# Mutating a minibinder against the ribonuclease P protein

The starting design is a helical minibinder of 79 residues that lays its first and third helices against the protein component of ribonuclease P from Actinomycetota.

Target sequence: MQKILRLTKKSDFQETYHKGMASKNKFMVLIALKKENSGKTRVGYSLSKRLGTAVERNRTKRLLREVFKSKETKVKRGYDILIVARLPIKGKSFVETRDALVDVLKRAGLEEI

Starting binder sequence: MSTKEEVRAVFDSLMSIFESAAERMKSMSPEERKALLAEVEKAKDESKRLAKKLLGDKSDRAAVFDEIMDTHYDNLALD

Structure prediction before any mutation:
Amino acid sequence: MQKILRLTKKSDFQETYHKGMASKNKFMVLIALKKENSGKTRVGYSLSKRLGTAVERNRTKRLLREVFKSKETKVKRGYDILIVARLPIKGKSFVETRDALVDVLKRAGLEEI
Amino acid sequence: MSTKEEVRAVFDSLMSIFESAAERMKSMSPEERKALLAEVEKAKDESKRLAKKLLGDKSDRAAVFDEIMDTHYDNLALD
Repeated sequence: MQKILRLTKKSDFQETYHKGMASKNKFMVLIALKKENSGKTRVGYSLSKRLGTAVERNRTKRLLREVFKSKETKVKRGYDILIVARLPIKGKSFVETRDALVDVLKRAGLEEI
Repeated sequence: MSTKEEVRAVFDSLMSIFESAAERMKSMSPEERKALLAEVEKAKDESKRLAKKLLGDKSDRAAVFDEIMDTHYDNLALD
């Protein structure tokens, strides 16, 4: 099982945005920054209140986290990743969320083969 | 100043505006908050326009700028 850590500090979010490489699909934007001397990947999430109630937004965030933790999703190590949810992700199932995340990871070149 | 530095300056300036607005609204009436949010929305829209001009309308970086700023504004303006 790959270990995906949480990206929580404001300064780390800002550094990731400014220095990272951006990729997108209709469901999300992904910004990734390679971290020298790190063997771990950290993921931060930004979800607009337009995605629904706090309960609905927390569900979406939990689904994204579970996809990153799943054995089916292999992510390159040593990155800081910022995920910005777009409106079409609202209310999607685990399978739909997984497919969306895998797609954007492929576009970003972050999928581990 | 390079394009990358200009976009960063625009980004950081707008983020500072959002943070200041969030703090100031704690002590404002509903009418005052509405007026402030209208000003912040105008600043956001102008910043998005400038970022698109600097980065290109269809660039991934411009789309990232838009999504991040709209998300932050929504979280400031919506309860």

Binder helix 1 rests on the target helix carrying K10, Y17 and H18. Helix 3 crosses the target's sheet at V29, I31 and V84, and the binder's C-terminal end reaches target S48, K49 and R50. All structures and effects on binding described here come from computation, not experiment. Every mutation is in the binder, and each trial is compared with the baseline, the best design up to that point.

## Trial 1: F11W

Binder F11, in helix 1, packs against target Y17 and H18. Tryptophan leaves predicted binding essentially unchanged, and phenylalanine stays. The larger ring keeps both partners, while a hydrogen bond to target H18 is lost from binder D12 and another appears from R61.

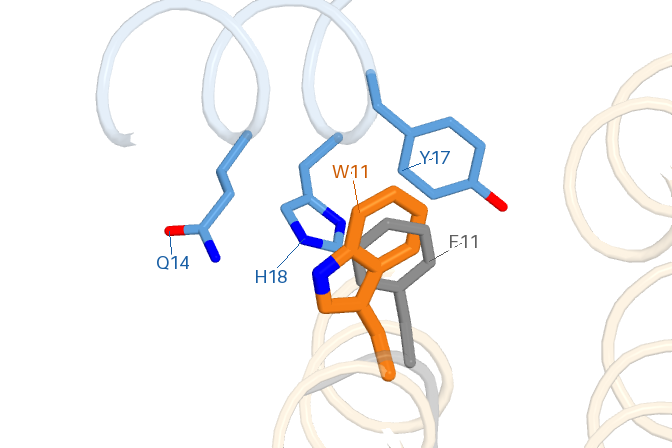
F11W beside target Q14, Y17 and H18, with the old side chain gray, the new one orange and target residues blue. Only one of the repeated predictions is pictured each time, with dashes for its possible hydrogen bonds; only those that persist from model to model count as bonds in the text.

## Trial 2: R61I

In helix 3, R61 hydrogen-bonds to the backbone of target Y17 and G20. Isoleucine is predicted to weaken binding and is not kept. The variant cannot be placed reliably, plausibly because a short hydrocarbon side chain offers those backbone groups no donor.

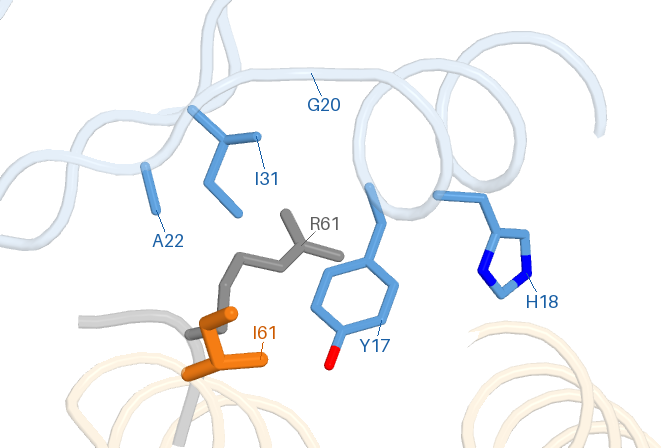
R61I with target Y17, H18, G20, A22 and I31.

## Trial 3: F11L

Leucine replaces the ring that lies against target Y17 and H18. The modelled interaction gets weaker, so F11 remains. The binding mode becomes uncertain; since tryptophan is tolerated, the site may need a broad, flat surface that leucine lacks.

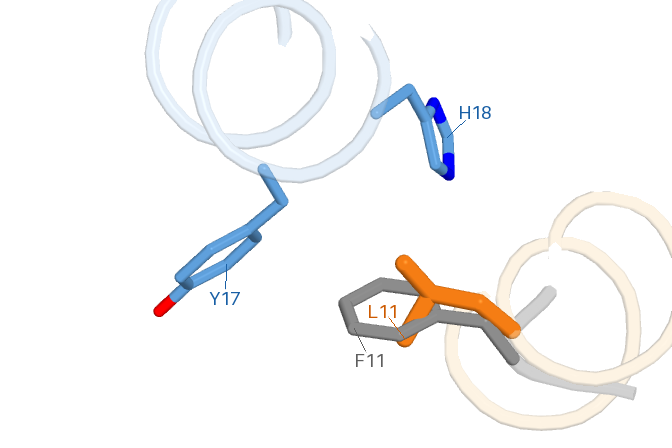
F11L next to target Y17 and H18.

## Trial 4: D74E

D74, late in helix 3, hydrogen-bonds to target S48 and packs against R50, forming a salt bridge. Glutamate underperforms in silico and is dropped. No dependable pose emerges. The charge is the same, so the extra methylene probably spoils the fit to both partners.

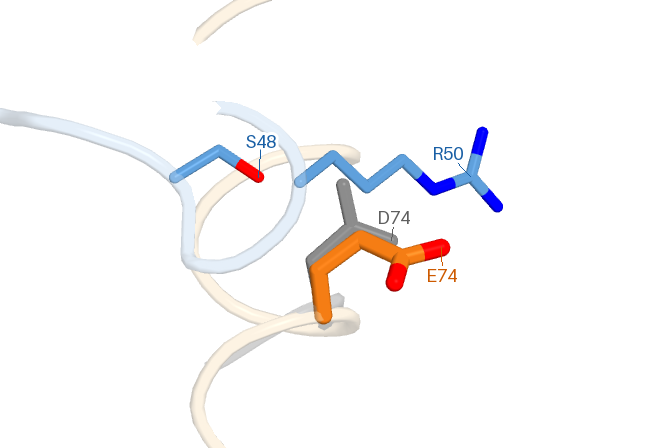
D74E laid onto the earlier design's pose, with target S48 and R50.

## Trial 5: R8V and E67K

R8 in helix 1 leans on target H18, while E67 in helix 3 contacts target V29 and V84 and forms a salt bridge with R86. Together the mutations bring a predicted loss and are discarded. The complex is poorly defined. Lysine facing target R86 could be repulsive, but neither change is tested alone.

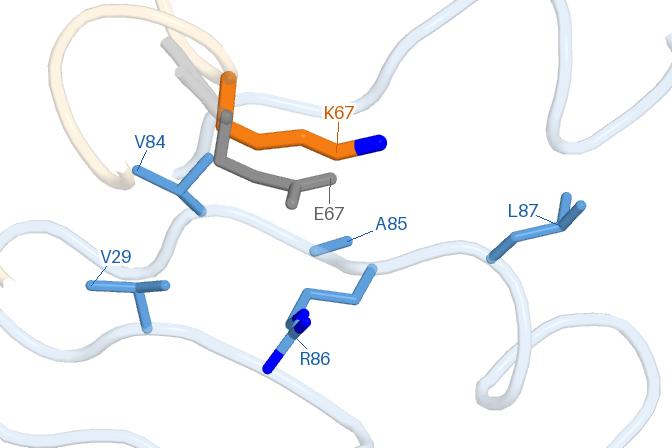
E67K among target V29, V84, A85, R86 and L87.

## Trial 6: E67D

This mutation shortens the acid that touches target V29, V84 and R86. It is predicted to strengthen binding and enters the baseline. D67 keeps V29 and the salt bridge but leaves V84, and binder T71 gains contact with target S46. A shorter acid may let helix 3 settle better while preserving the charge pair.

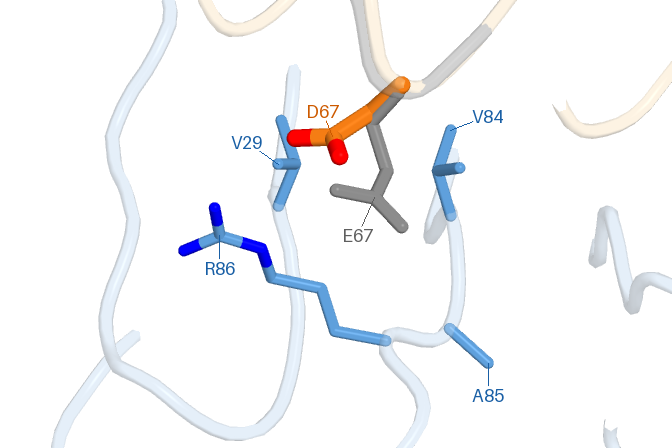
E67D with target V29, V84, A85 and R86.

## Trial 7: R8A and R61K

R8 touches target H18, and R61 packs on target Y17 and bonds to the backbone of Y17 and G20. The pair yields a large predicted gain, and both are carried forward.

A8 still touches H18. K61 keeps arginine's partners and adds hydrogen bonds, including one to the H18 backbone. Binder V7, D12 and D60 also pick up target Y17, Q14 and A22, respectively. Lysine's compact ammonium group may suit the carbonyls at this helix end, and alanine may relieve crowding, but their contributions cannot be separated.

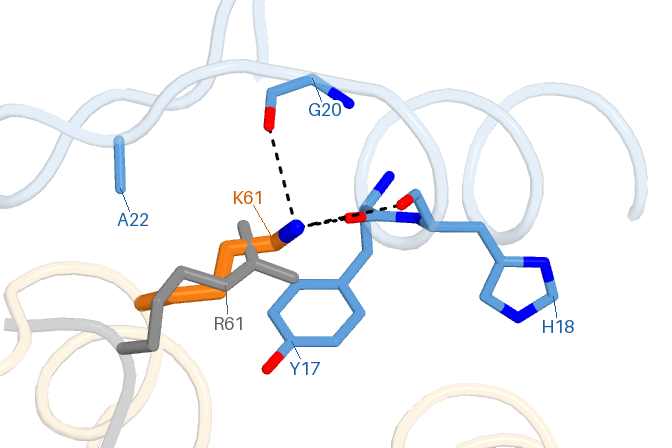
R61K near target Y17, H18, G20 and A22.

## Trial 8: D79S

The binder's terminal residue, D79, only grazes target K49. With serine, the modelled interaction gets much weaker, so aspartate stays. S79 has no stable partner. Binder K61 loses its bonds to target H18 and G20, and T71 leaves target S46. Local contacts hardly explain so large an effect; removing negative charge near a basic surface may contribute.

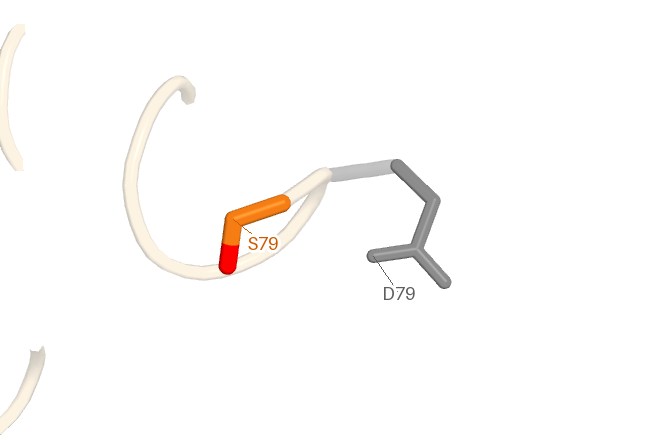
D79S with the old binder laid onto the new pose and no target residue close enough to draw.

## Trial 9: N75E

N75, at the end of helix 3, hydrogen-bonds to the backbone of target L47 and K49 and packs against K49. Glutamate is predicted to weaken binding sharply and is rejected. Its placement on the target is unresolved. An amide both donates and accepts hydrogen bonds, whereas a carboxylate only accepts, which probably matters more here than the nearby positive charge.

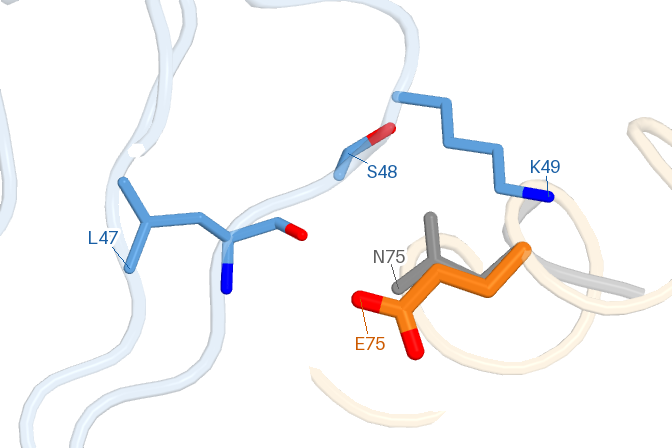
N75E laid onto the earlier design's pose, beside target L47, S48 and K49.

## Trial 10: A8R and F65Y

A8 contacts target H18, and F65 in helix 3 packs against target Y17. The double mutant underperforms badly in silico, leaving the baseline as it is. R8 still reaches H18, but Y65 has no lasting target contact. The contacts that V7, D12 and D60 gained in trial 7 disappear. Either the restored arginine or the new hydroxyl could be responsible.

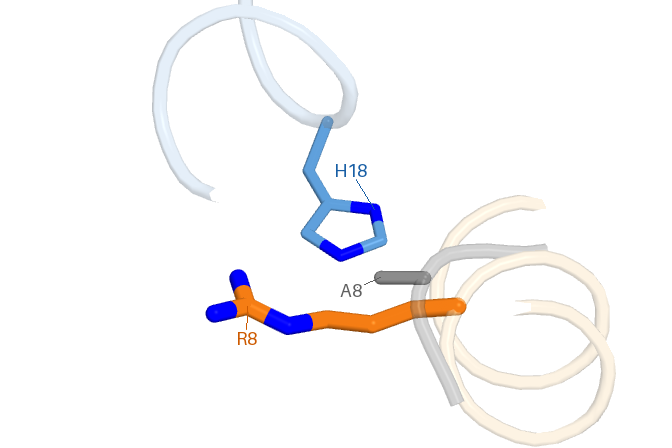
A8R next to target H18.

## Trial 11: M15L

M15 in helix 1 just brushes target F13. Leucine gives a predicted gain and joins the baseline. L15 packs properly against F13, and binder D12, E19 and K61 add packing with target Q14, K10 and I31, respectively. A branched, less flexible side chain likely seats the helix more snugly.

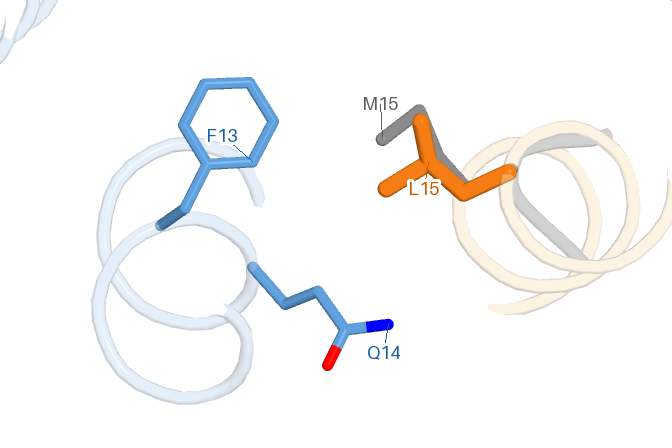
M15L beside target F13 and Q14.

## Trial 12: F11Y

In the current baseline, F11 nestles against target F13, Q14 and Y17. Tyrosine causes a large predicted loss and is set aside. No trustworthy pose is found. Aromaticity alone seems insufficient: a hydroxyl at the ring's tip may clash or be buried without a partner.

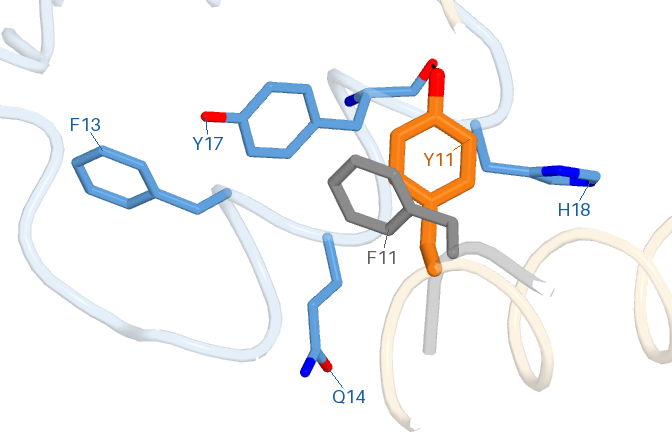
F11Y among target F13, Q14, Y17 and H18.

## Trial 13: D12E

D12 in helix 1 hydrogen-bonds to target Q14 and H18 and packs on Q14. The modelled interaction is far weaker with glutamate, so D12 is retained. The variant's position is uncertain. As at position 74, a longer acid may overshoot partners that aspartate reaches neatly.

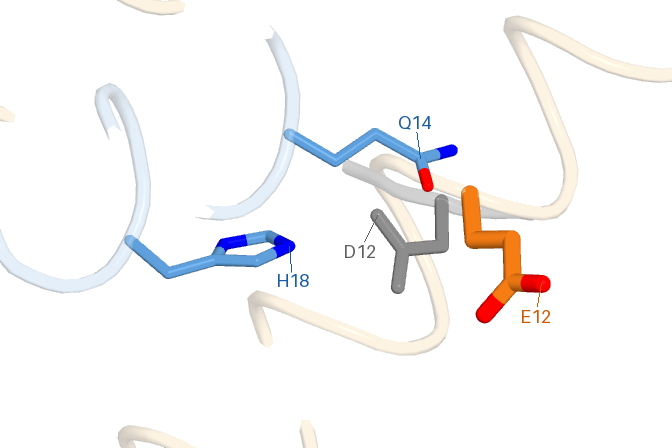
D12E with target Q14 and H18.

## Trial 14: D12E and D79L

Both D12, bonded to target Q14 and H18, and D79, at the fringe of target K49, are replaced. This combination is predicted to weaken binding greatly, and neither mutation is kept. Again the pose is ill defined. D12E alone produces a large predicted loss, so little can be inferred about leucine.

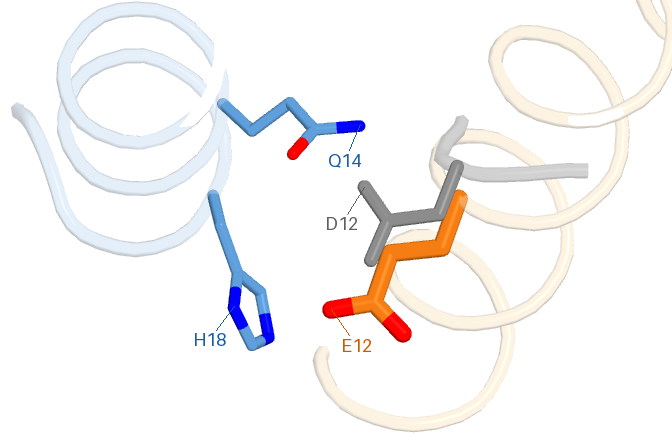
D12E from the double mutant, alongside target Q14 and H18.

## Trial 15: F65R

Arginine takes the place of the helix 3 ring that contacts target Y17. A steep predicted loss follows, and F65 stays. The model offers no convincing complex. Arginine probably brings charge into a nonpolar patch, and like the Y65 variant, this one hints that polar groups fit poorly here.

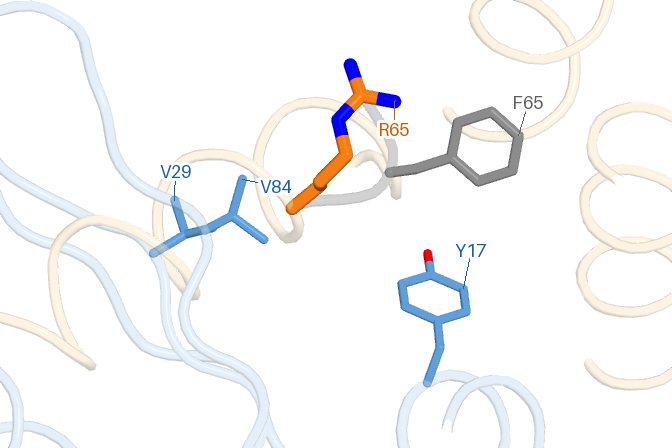
F65R laid onto the earlier design's pose, with target Y17, V29 and V84.

## Trial 16: V64A

V64 in helix 3 packs against target Y17, V29 and I31. Alanine outperforms it in silico and is adopted. A64 touches only I31, and binder K61 loses its contact with that residue. The reduced packing does not explain the gain; alanine's greater helix propensity or relief of crowding might.

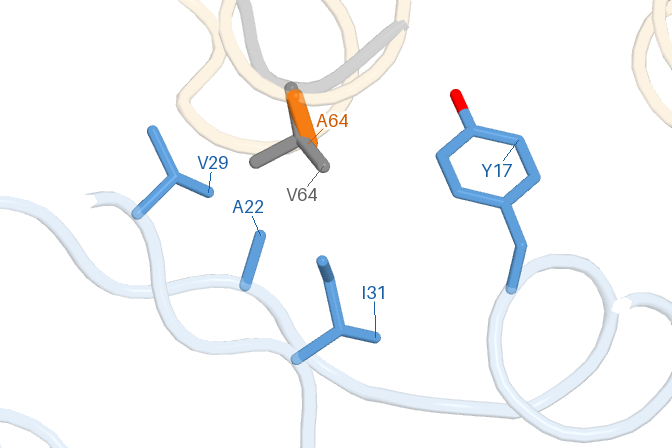
V64A facing target Y17, A22, V29 and I31.

## Trial 17: K4Q and S27T

In helix 1, K4 rests on target K19, while S27 has no consistent target contact. Predicted binding is about the same, and the baseline stands. Q4 merely skims target H18 and K19, and T27 also lacks a steady partner, suggesting that both positions are peripheral.

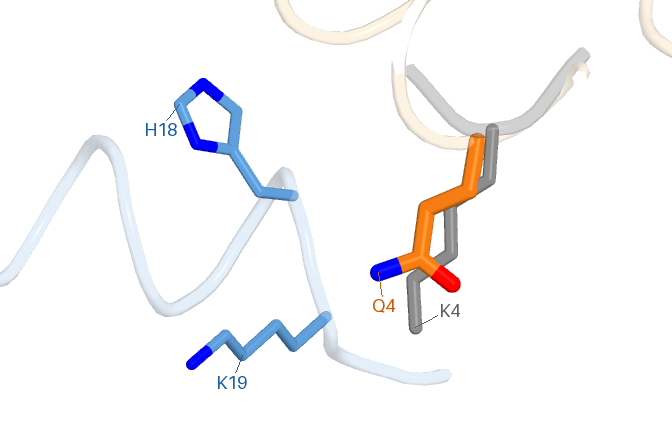
K4Q near target H18 and K19.

## Trial 18: E19L and L78A

E19 in helix 1 forms a salt bridge with target K10. L78, in the tail, packs on target K49 and R50 and bonds to K49 through its backbone. The modelled interaction weakens substantially, and both mutations are discarded. L19 touches K10 but cannot pair with its charge. A78 keeps only its packing on K49, and binder N75 loses a backbone bond to that residue. Either mutation, or both, could account for the drop.

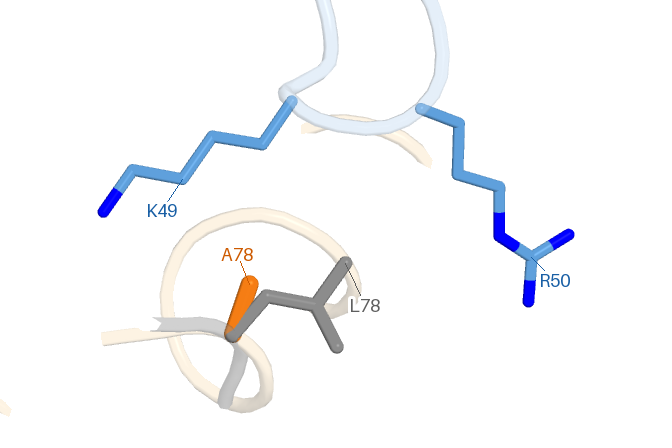
L78A beside target K49 and R50.

## The resulting design

The best design, from trial 16, carries R8A, M15L, R61K, V64A and E67D. It far outperforms the starting binder in silico, with a confidently modelled interface.

Final binder sequence: MSTKEEVAAVFDSLLSIFESAAERMKSMSPEERKALLAEVEKAKDESKRLAKKLLGDKSDKAAAFDDIMDTHYDNLALD

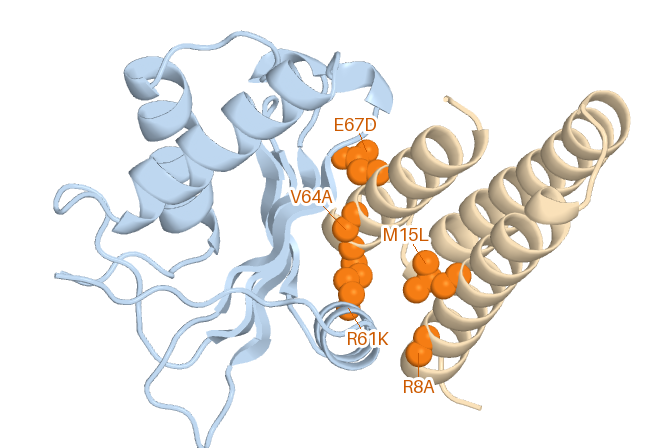
The whole final complex, with the target pale blue, the binder pale orange and side chains that differ from the start as orange spheres.

## What this target wants

The predictions favor a nonpolar core around target F13 and Y17, built from binder F11, L15, F65 and I68, with a small alanine at 64 facing target I31. Position 11 suits an aromatic ring without a hydroxyl. Position 61 favors a long, basic donor for the target backbone from Y17 to G20, best seen as lysine paired with alanine at 8.

Around this core, the models prefer short polar side chains: D12 for target Q14 and H18, D67 for R86, D74 for S48 and R50, and N75 for the L47 and K49 backbone. They also favor keeping binder D79 and, on joint evidence only, E19 and L78. The changes to avoid are glutamate at 12, 74 or 75, leucine or tyrosine at 11, isoleucine at 61, and arginine or possibly tyrosine at 65.